# Nanobody variants against Helicobacter shikimate kinase

Target, Helicobacter shikimate kinase: MTVWLIGFMGSGKSCIGELLATRLGYDFVDSDVRISQEVGLSVDAIFSLYGSAHFRNLEAQCIAGLDTRSHCVVATGGGMPIYNALGAGVVCYLQADFEVLHARLLQDDLSRPLFKSKEALYRLYVERAPLYAHLAQYTINANQPPPQVVAQILKVLDQDKL

Starting nanobody (numbered sequentially, without an antibody scheme): EVQLVESGGGLVQPGGSLRLSCAASGFTFSSHWMSWVRQAPGKGLEWIGRIDTGGNTLYNPSLESLVTISRDNSKNTLYLQMNSLRAEDTATYYCARYDGVGGEGYEVLDYWGQGTTVTVSS

Predicted complex (target, then binder):
Amino acid sequence: MTVWLIGFMGSGKSCIGELLATRLGYDFVDSDVRISQEVGLSVDAIFSLYGSAHFRNLEAQCIAGLDTRSHCVVATGGGMPIYNALGAGVVCYLQADFEVLHARLLQDDLSRPLFKSKEALYRLYVERAPLYAHLAQYTINANQPPPQVVAQILKVLDQDKL
Amino acid sequence: EVQLVESGGGLVQPGGSLRLSCAASGFTFSSHWMSWVRQAPGKGLEWIGRIDTGGNTLYNPSLESLVTISRDNSKNTLYLQMNSLRAEDTATYYCARYDGVGGEGYEVLDYWGQGTTVTVSS
């Protein structure tokens, strides 16, 4: 069974995904890391050298290459569920307010390759938030600290009786 | 210079329909994904949808039943058809271009028009 974590950059998908996978006894996959390792380039370098359409094809290949018989938590890249159909499993949206996400991105300095300005980032958030909400089976409050986010996910997974 | 000029706004009755146009110039229109976004008075931006270079659309799910986006690459024009309009559809409607060409850089809206105002009065 696969648990897909979707959400905007800065929502904590990798951090939450690692903690969740440990609690479930599942494998953990960060899709951007996996793609980067397979290609031998950073995500930013892939975008710069080959463009976004090529990266979206790599995302599709990553999804297709996941072993559906294994139990895993997948931290998706922000665009992966937007441009691709995800595989079977449970989709959890890590939802947070834009100002919270922006503050996290500034603190971590992780947004520079994809972030031209706060206004540009907000415009992307406005586009993606309704798409994530529509795609997800569960919307999780990611404004909370990581232990509370993980606890909420565990509660909804238990209720679903996968 | 990249320019996007919206038109077709105005006063419309509840339950009515309206077609907005966006005239594009200063770039190769047929090579860019395009979007419509709106802003109601005193509210934040609301994304309506996008259309790729081949005419395939993706909509904000809350608006999907009310809107249709189309493009005419021969006229460099983007369209928004709106039906069954309600008072809450009163807003300034913006045409916007995605960055990137040929499948590259479709992640942010980089140029916007000045907008056209739609008023739905009861």

Every structure and binding outcome here is a prediction, with no experimental measurement behind it.

## Trial 1: p.Glu104Asp/p.Glu107Phe

With p.Glu104Asp/p.Glu107Phe in CDR3, the nanobody scored below the starting design. Its Glu104 had only brushed target residues Tyr50 to Ala53, whereas its Glu107 had formed a salt bridge with target Arg56. Phenylalanine cannot replace that charge pair, which may explain the loss, but the variant could not be placed reliably and neither change was isolated.

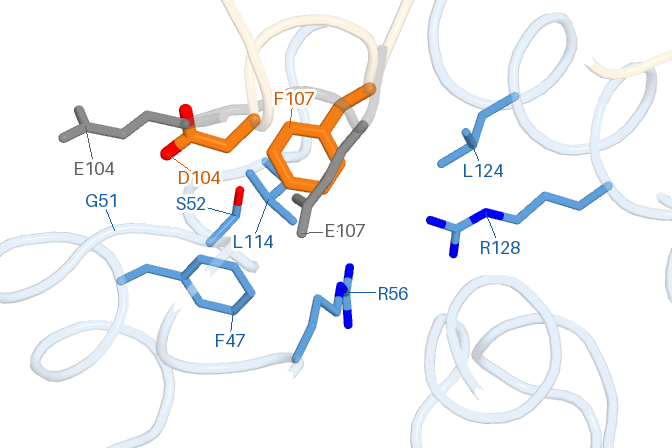
The p.Glu104Asp/p.Glu107Phe changes, with old side chains gray, new ones orange and target residues, including Phe47, Ser52 and Arg56, blue. The close-ups each come from a single predicted structure, whose polar contacts are dashed; the description keeps to bonds found in a majority of the models.

## Trial 2: p.Tyr98Phe/p.Tyr106His

The CDR3 pair p.Tyr98Phe/p.Tyr106His was predicted to be damaging relative to the start. Binder Tyr98 had lain against target Glu127 and hydrogen-bonded to it, while binder Tyr106 had a backbone hydrogen bond with target Tyr83. No dependable pose emerged. Phenylalanine keeps the ring but lacks the hydroxyl, so losing the bond to Glu127 was one plausible cause.

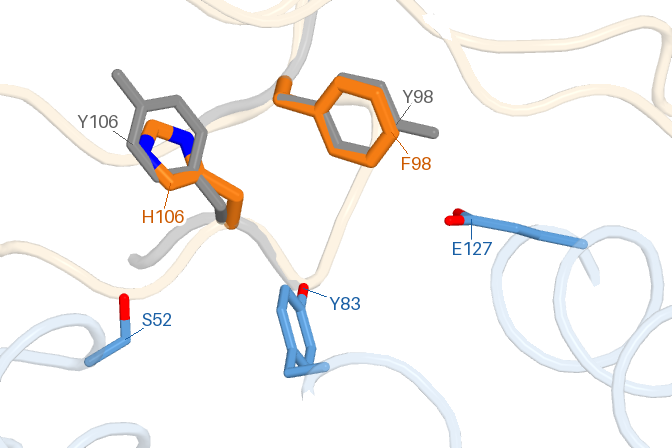
The p.Tyr98Phe/p.Tyr106His changes with target Ser52, Tyr83 and Glu127.

## Trial 3: p.Arg50Asn/p.Val108Ile

Combining p.Arg50Asn/p.Val108Ile gave a variant that also scored below the start. Arg50, in CDR2, had made a salt bridge with target Glu127, and Val108, in CDR3, had grazed target Lys116 and Ala120. The new contacts were uncertain, but a short, neutral asparagine would be a poor substitute for arginine opposite a carboxylate.

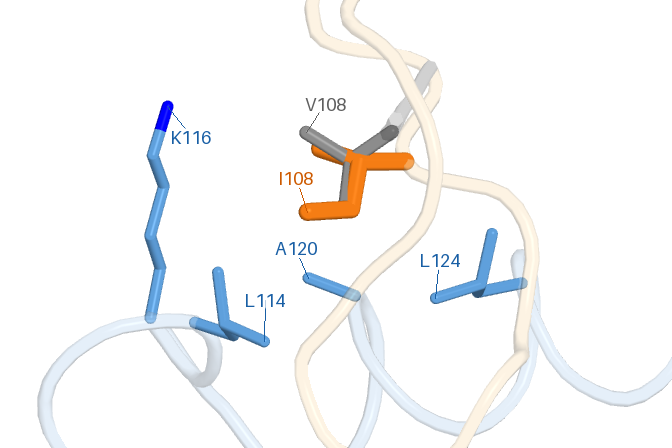
The p.Val108Ile change with target Leu114, Lys116, Ala120 and Leu124.

## Trial 4: p.Tyr98Asn/p.Gly105Asp

The CDR3 changes p.Tyr98Asn/p.Gly105Asp were predicted to be damaging, so the start remained the best design so far. The first removed the ring that rested on target Glu127. The second put a charged side chain on a glycine whose backbone had bonded to target Ser52. Either could have disturbed the loop, and there was no reliable complex to inspect.

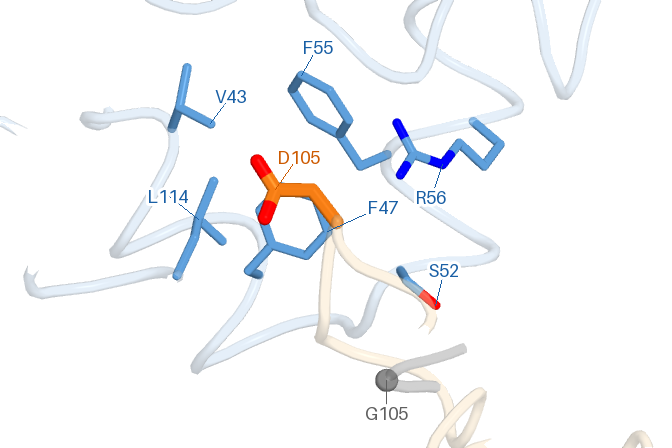
The p.Gly105Asp change with target Val43, Phe47, Ser52 and Arg56.

## Trial 5: p.Glu104Asp/p.Leu109Met

The CDR3 variant p.Glu104Asp/p.Leu109Met scored far above the start and became the best design so far. Binder Leu109 had scarcely reached target Arg123, but Met109 packed against it and made a backbone hydrogen bond to it. Binder Asp104 settled against target Phe47, replacing the glutamate's glancing contacts.

The pose shifted, and the binder lost the backbone hydrogen bonds of Gly105 and Tyr106 to target Ser52 and Tyr83, along with the Glu107 salt bridge to target Arg56. The new seating apparently outweighed those losses, perhaps because flexible, unbranched methionine fitted along the arginine's aliphatic stem. Credit belonged to the pair, however, and Asp104 had not sufficed with a different partner in trial 1.

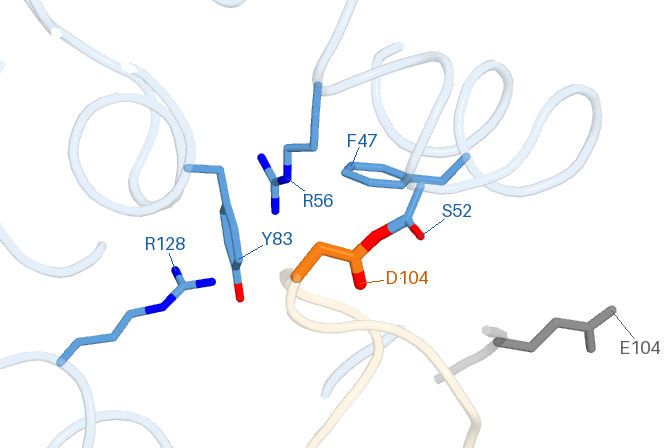
The p.Glu104Asp change with target Phe47, Ser52, Arg56 and Tyr83.

## Trial 6: p.Asp110Gly

Added to that design, p.Asp110Gly in CDR3 was predicted to be advantageous and was carried forward. Binder Asp110 had made a backbone hydrogen bond to target Arg123, which Gly110 only skimmed in this model. Elsewhere, binder Tyr106 gained a hydrogen bond to target Arg112. The local contacts did not explain the improvement, although glycine's backbone freedom may have let the loop settle more favorably.

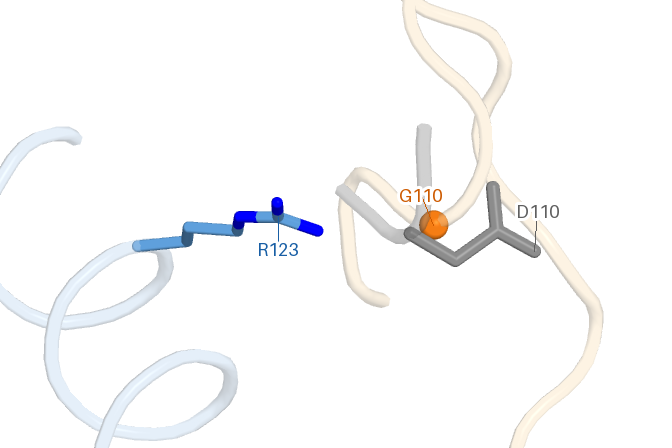
The p.Asp110Gly change with target Arg123.

## Trial 7: p.Tyr98Arg/p.Gly102Asp

With p.Tyr98Arg/p.Gly102Asp in CDR3, the nanobody scored far below the best design so far, that of trial 6. Its Gly102 had made no persistent target contact, while its Tyr98 had still engaged target Glu127. Arginine might seem a natural partner for that glutamate, yet no convincing pose resulted, suggesting that opposite charge alone was not enough.

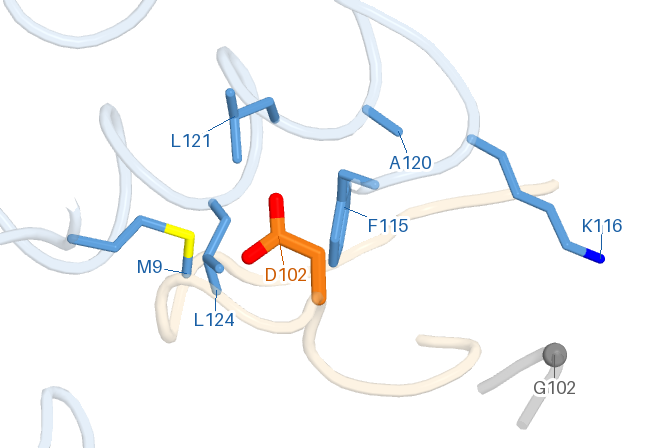
The p.Gly102Asp change with target Met9, Phe115, Lys116 and Leu124.

## Trial 8: p.Asp104Phe/p.Met109Glu

The CDR3 pair p.Asp104Phe/p.Met109Glu was predicted to be severely damaging. Binder Asp104, by now only grazing target Asp44 and Leu114, gave way to a ring that packed against target Met9 and Pro113. The binder also regained the Glu107 salt bridge to target Arg56 and brought Val108 against target Leu124.

On the other hand, binder Glu109 kept none of methionine's hold on target Arg123, and binder Tyr106 lost its bond to target Arg112. These losses probably counted for more than the gains. Notably, offering Arg123 an acid produced no salt bridge.

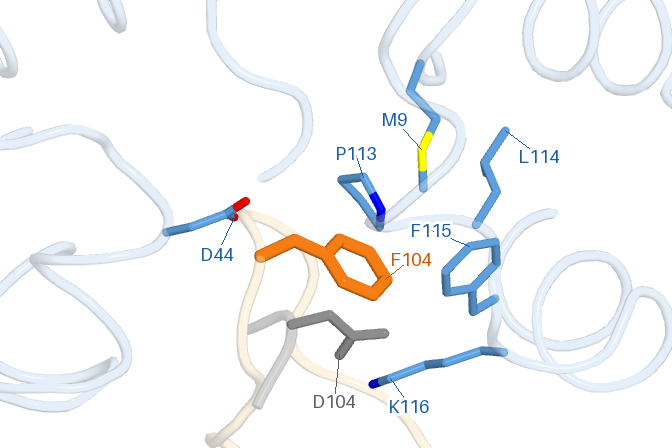
The p.Asp104Phe change with target Met9, Asp44, Pro113 and Leu114.

## Trial 9: p.Arg50Tyr/p.Gly102Ala

The variant p.Arg50Tyr/p.Gly102Ala, spanning CDR2 and CDR3, scored far below the best design so far. Its placement was unresolved, but tyrosine could not have supplied the positive charge that binder Arg50 presented to target Glu127. Alanine added just a methyl group at a position without stable contact, though even that can restrict a loop.

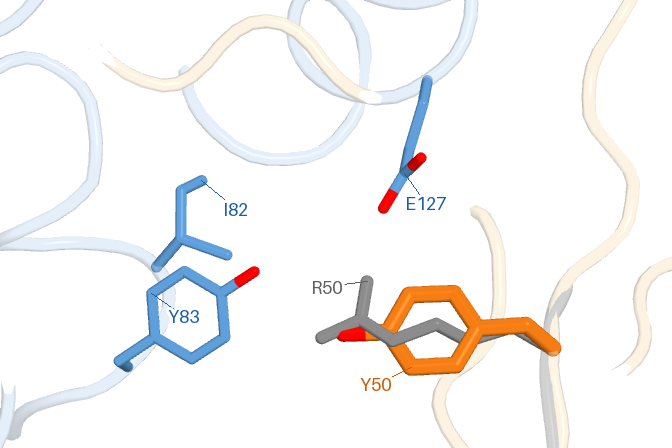
The p.Arg50Tyr change with target Ile82, Tyr83 and Glu127.

## Trial 10: p.Asp104Glu

On its own, the CDR3 reversion p.Asp104Glu scored below the best design so far. Where aspartate had lightly touched target Asp44 and Leu114, the longer glutamate packed against target Arg112 and formed a salt bridge with it. It also brought its negative charge close to Asp44, and binder Tyr106 lost its hydrogen bond to Arg112. The shorter acid was thus preferred here, probably because the repulsion and the lost bond cost more than the salt bridge returned.

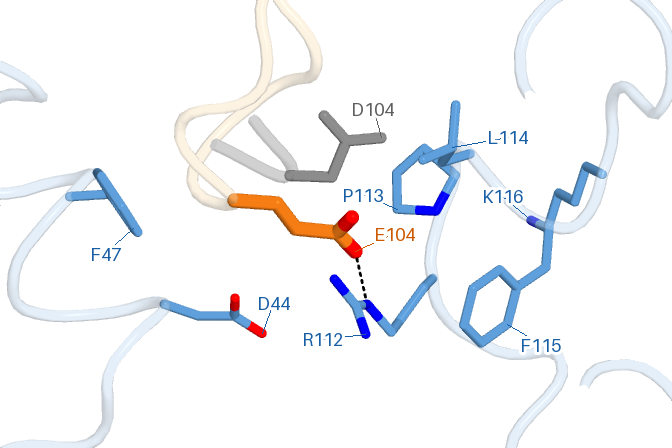
The p.Asp104Glu change with target Asp44, Phe47, Arg112 and Leu114.

## Trial 11: p.Tyr98Lys/p.Gly102Trp

Together, p.Tyr98Lys/p.Gly102Trp in CDR3 were predicted to be highly damaging. Lysine lacked the flat ring and hydroxyl that binder Tyr98 had offered target Glu127, and tryptophan added bulk where glycine had no lasting contact. Either could account for the absence of a well-defined complex.

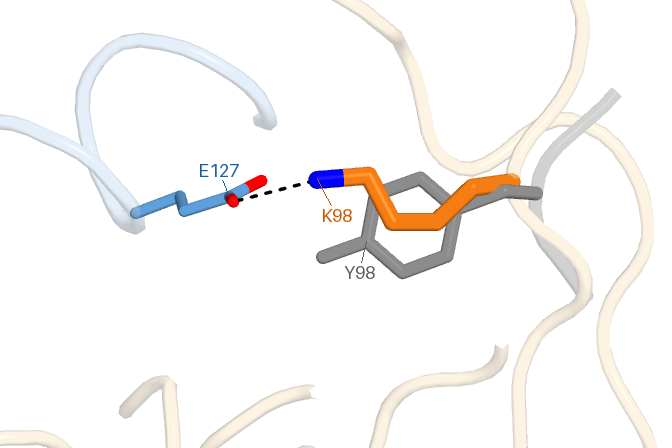
The p.Tyr98Lys change with target Glu127.

## Trial 12: p.Arg50Met/p.Gly102Glu

Carrying p.Arg50Met/p.Gly102Glu, the nanobody scored far below the best design so far and had no trustworthy pose. Methionine retained much of arginine's length without the charge that had paired with target Glu127. Asparagine, tyrosine and methionine had now all fared poorly at binder position 50, pointing to that salt bridge, although each came with a second change.

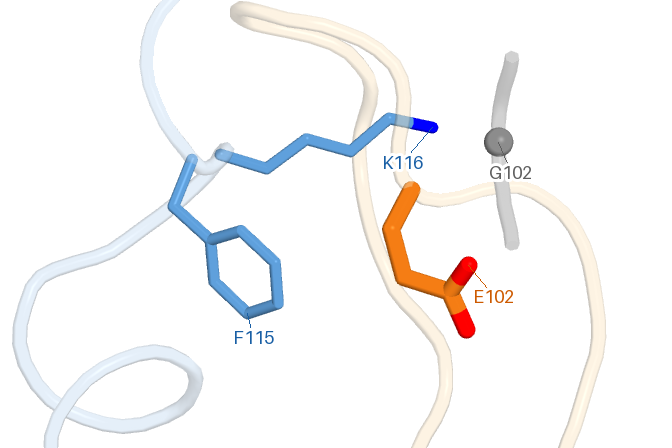
The p.Gly102Glu change with target Phe115 and Lys116.

## Trial 13: p.Tyr98Lys/p.Gly105Leu

The CDR3 combination p.Tyr98Lys/p.Gly105Leu was predicted to be very damaging. Binder Gly105 had been in faint contact with target Phe47, but the model was too uncertain to show whether leucine could use that surface. Lysine at binder position 98 had now done badly with two different partners, making the lost tyrosine contact with target Glu127 the likelier cause.

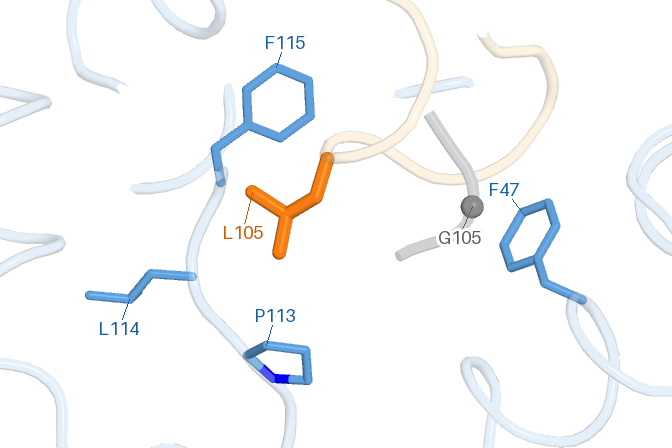
The p.Gly105Leu change with target Phe47, Pro113, Leu114 and Phe115.

## Trial 14: p.Tyr98Phe/p.Met109Lys

With p.Tyr98Phe/p.Met109Lys in CDR3, the variant scored far below the best design so far. The binder gave up the hydroxyl facing target Glu127 and placed a positive charge where methionine had lain along target Arg123. A lost hydrogen bond and charge repulsion were both reasonable explanations, but no secure pose was available to check them.

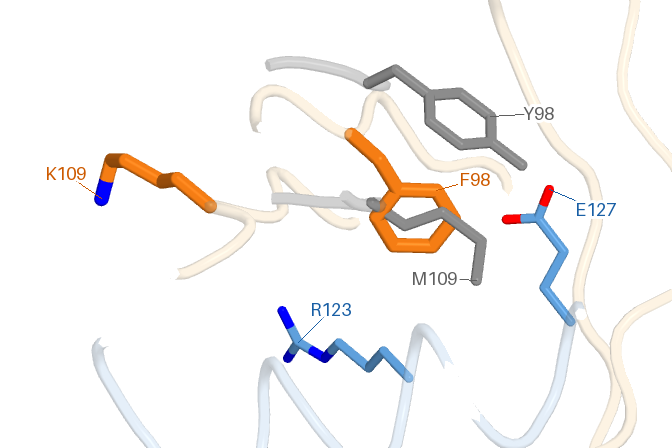
The p.Tyr98Phe/p.Met109Lys changes with target Arg123 and Glu127.

## Trial 15: p.Gly105Arg/p.Glu107Tyr

The CDR3 pair p.Gly105Arg/p.Glu107Tyr scored above the best design so far and was kept. Where glycine had merely brushed target Phe47, binder Arg105 packed against target Val43 and Phe47 and formed salt bridges with target Asp32 and Asp44. Arginine suited this mixed patch, with an aliphatic stem for the nonpolar residues and a charged tip for the acids.

Binder Tyr107 stayed peripheral, keeping the glutamate's light contacts with target Ser52 and Leu124 and adding equally light ones with Tyr83 and Glu127. The contacts pointed to Arg105 as the main contributor, but it was not tested alone.

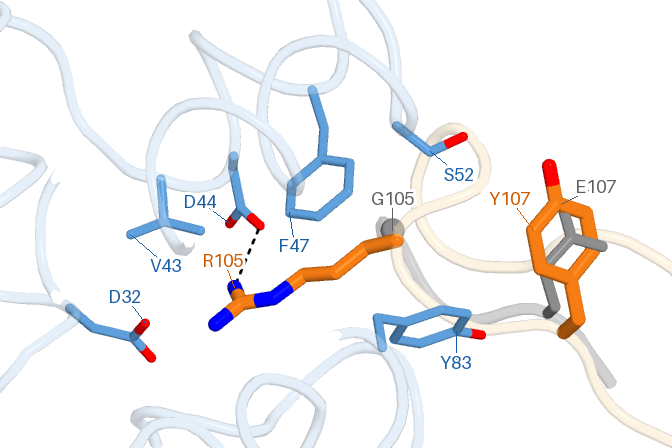
The p.Gly105Arg/p.Glu107Tyr changes with target Asp32, Val43, Asp44, Phe47, Ser52 and Tyr83.

## The design with p.Glu104Asp/p.Gly105Arg/p.Glu107Tyr/p.Leu109Met/p.Asp110Gly

The best design overall combined the changes from trials 5, 6 and 15. It scored far above the start, with a confidently predicted interface.

Its sequence: EVQLVESGGGLVQPGGSLRLSCAASGFTFSSHWMSWVRQAPGKGLEWIGRIDTGGNTLYNPSLESLVTISRDNSKNTLYLQMNSLRAEDTATYYCARYDGVGGDRYYVMGYWGQGTTVTVSS

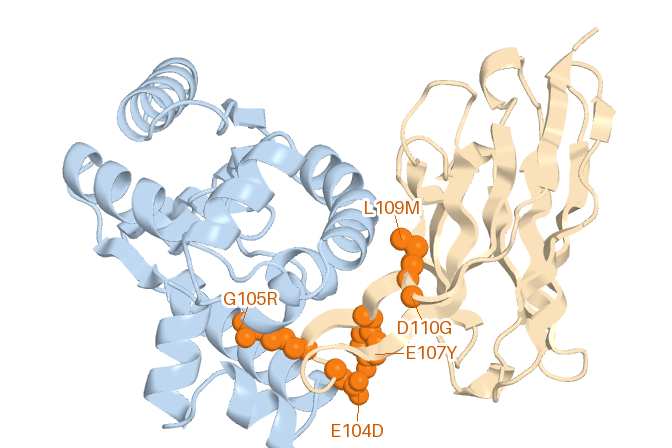
The whole final complex, with the target pale blue, the binder pale orange and side chains that differ from the start as orange spheres.

## What the predictions favored

The predictions favored a binder that met target Glu127 with both a positive charge, from Arg50, and a hydrogen-bonding aromatic ring, from Tyr98. Every variant that replaced either scored lower, although neither was changed alone. Target Arg123 was best served by uncharged packing from binder Met109 and Trp112, with backbone hydrogen bonds from Met109 and, in the final model, Gly110.

Largely nonpolar packing surrounded these contacts. Binder Leu45, Trp47, Leu58, Asn60 and Pro61 covered a helical target surface formed by Tyr122, Val126, Glu127, Pro130, Leu131 and His134, though these binder positions were never varied. In CDR3, Tyr106 lay against target Met9, Leu114 and Leu124, and Val108 against target Ala120. Near target Asp32 and Asp44, the preferred binder had a short aspartate at 104 and an arginine at 105, the latter accompanied by tyrosine at 107.

The predictions argued against replacing binder Arg50 or Tyr98, putting either charge at 109, or lengthening the acid at 104 toward target Asp44. Binder Gly102 remained an open question, since it only changed alongside Arg50 or Tyr98. An added salt bridge did not guarantee better predicted binding when existing contacts were lost with it.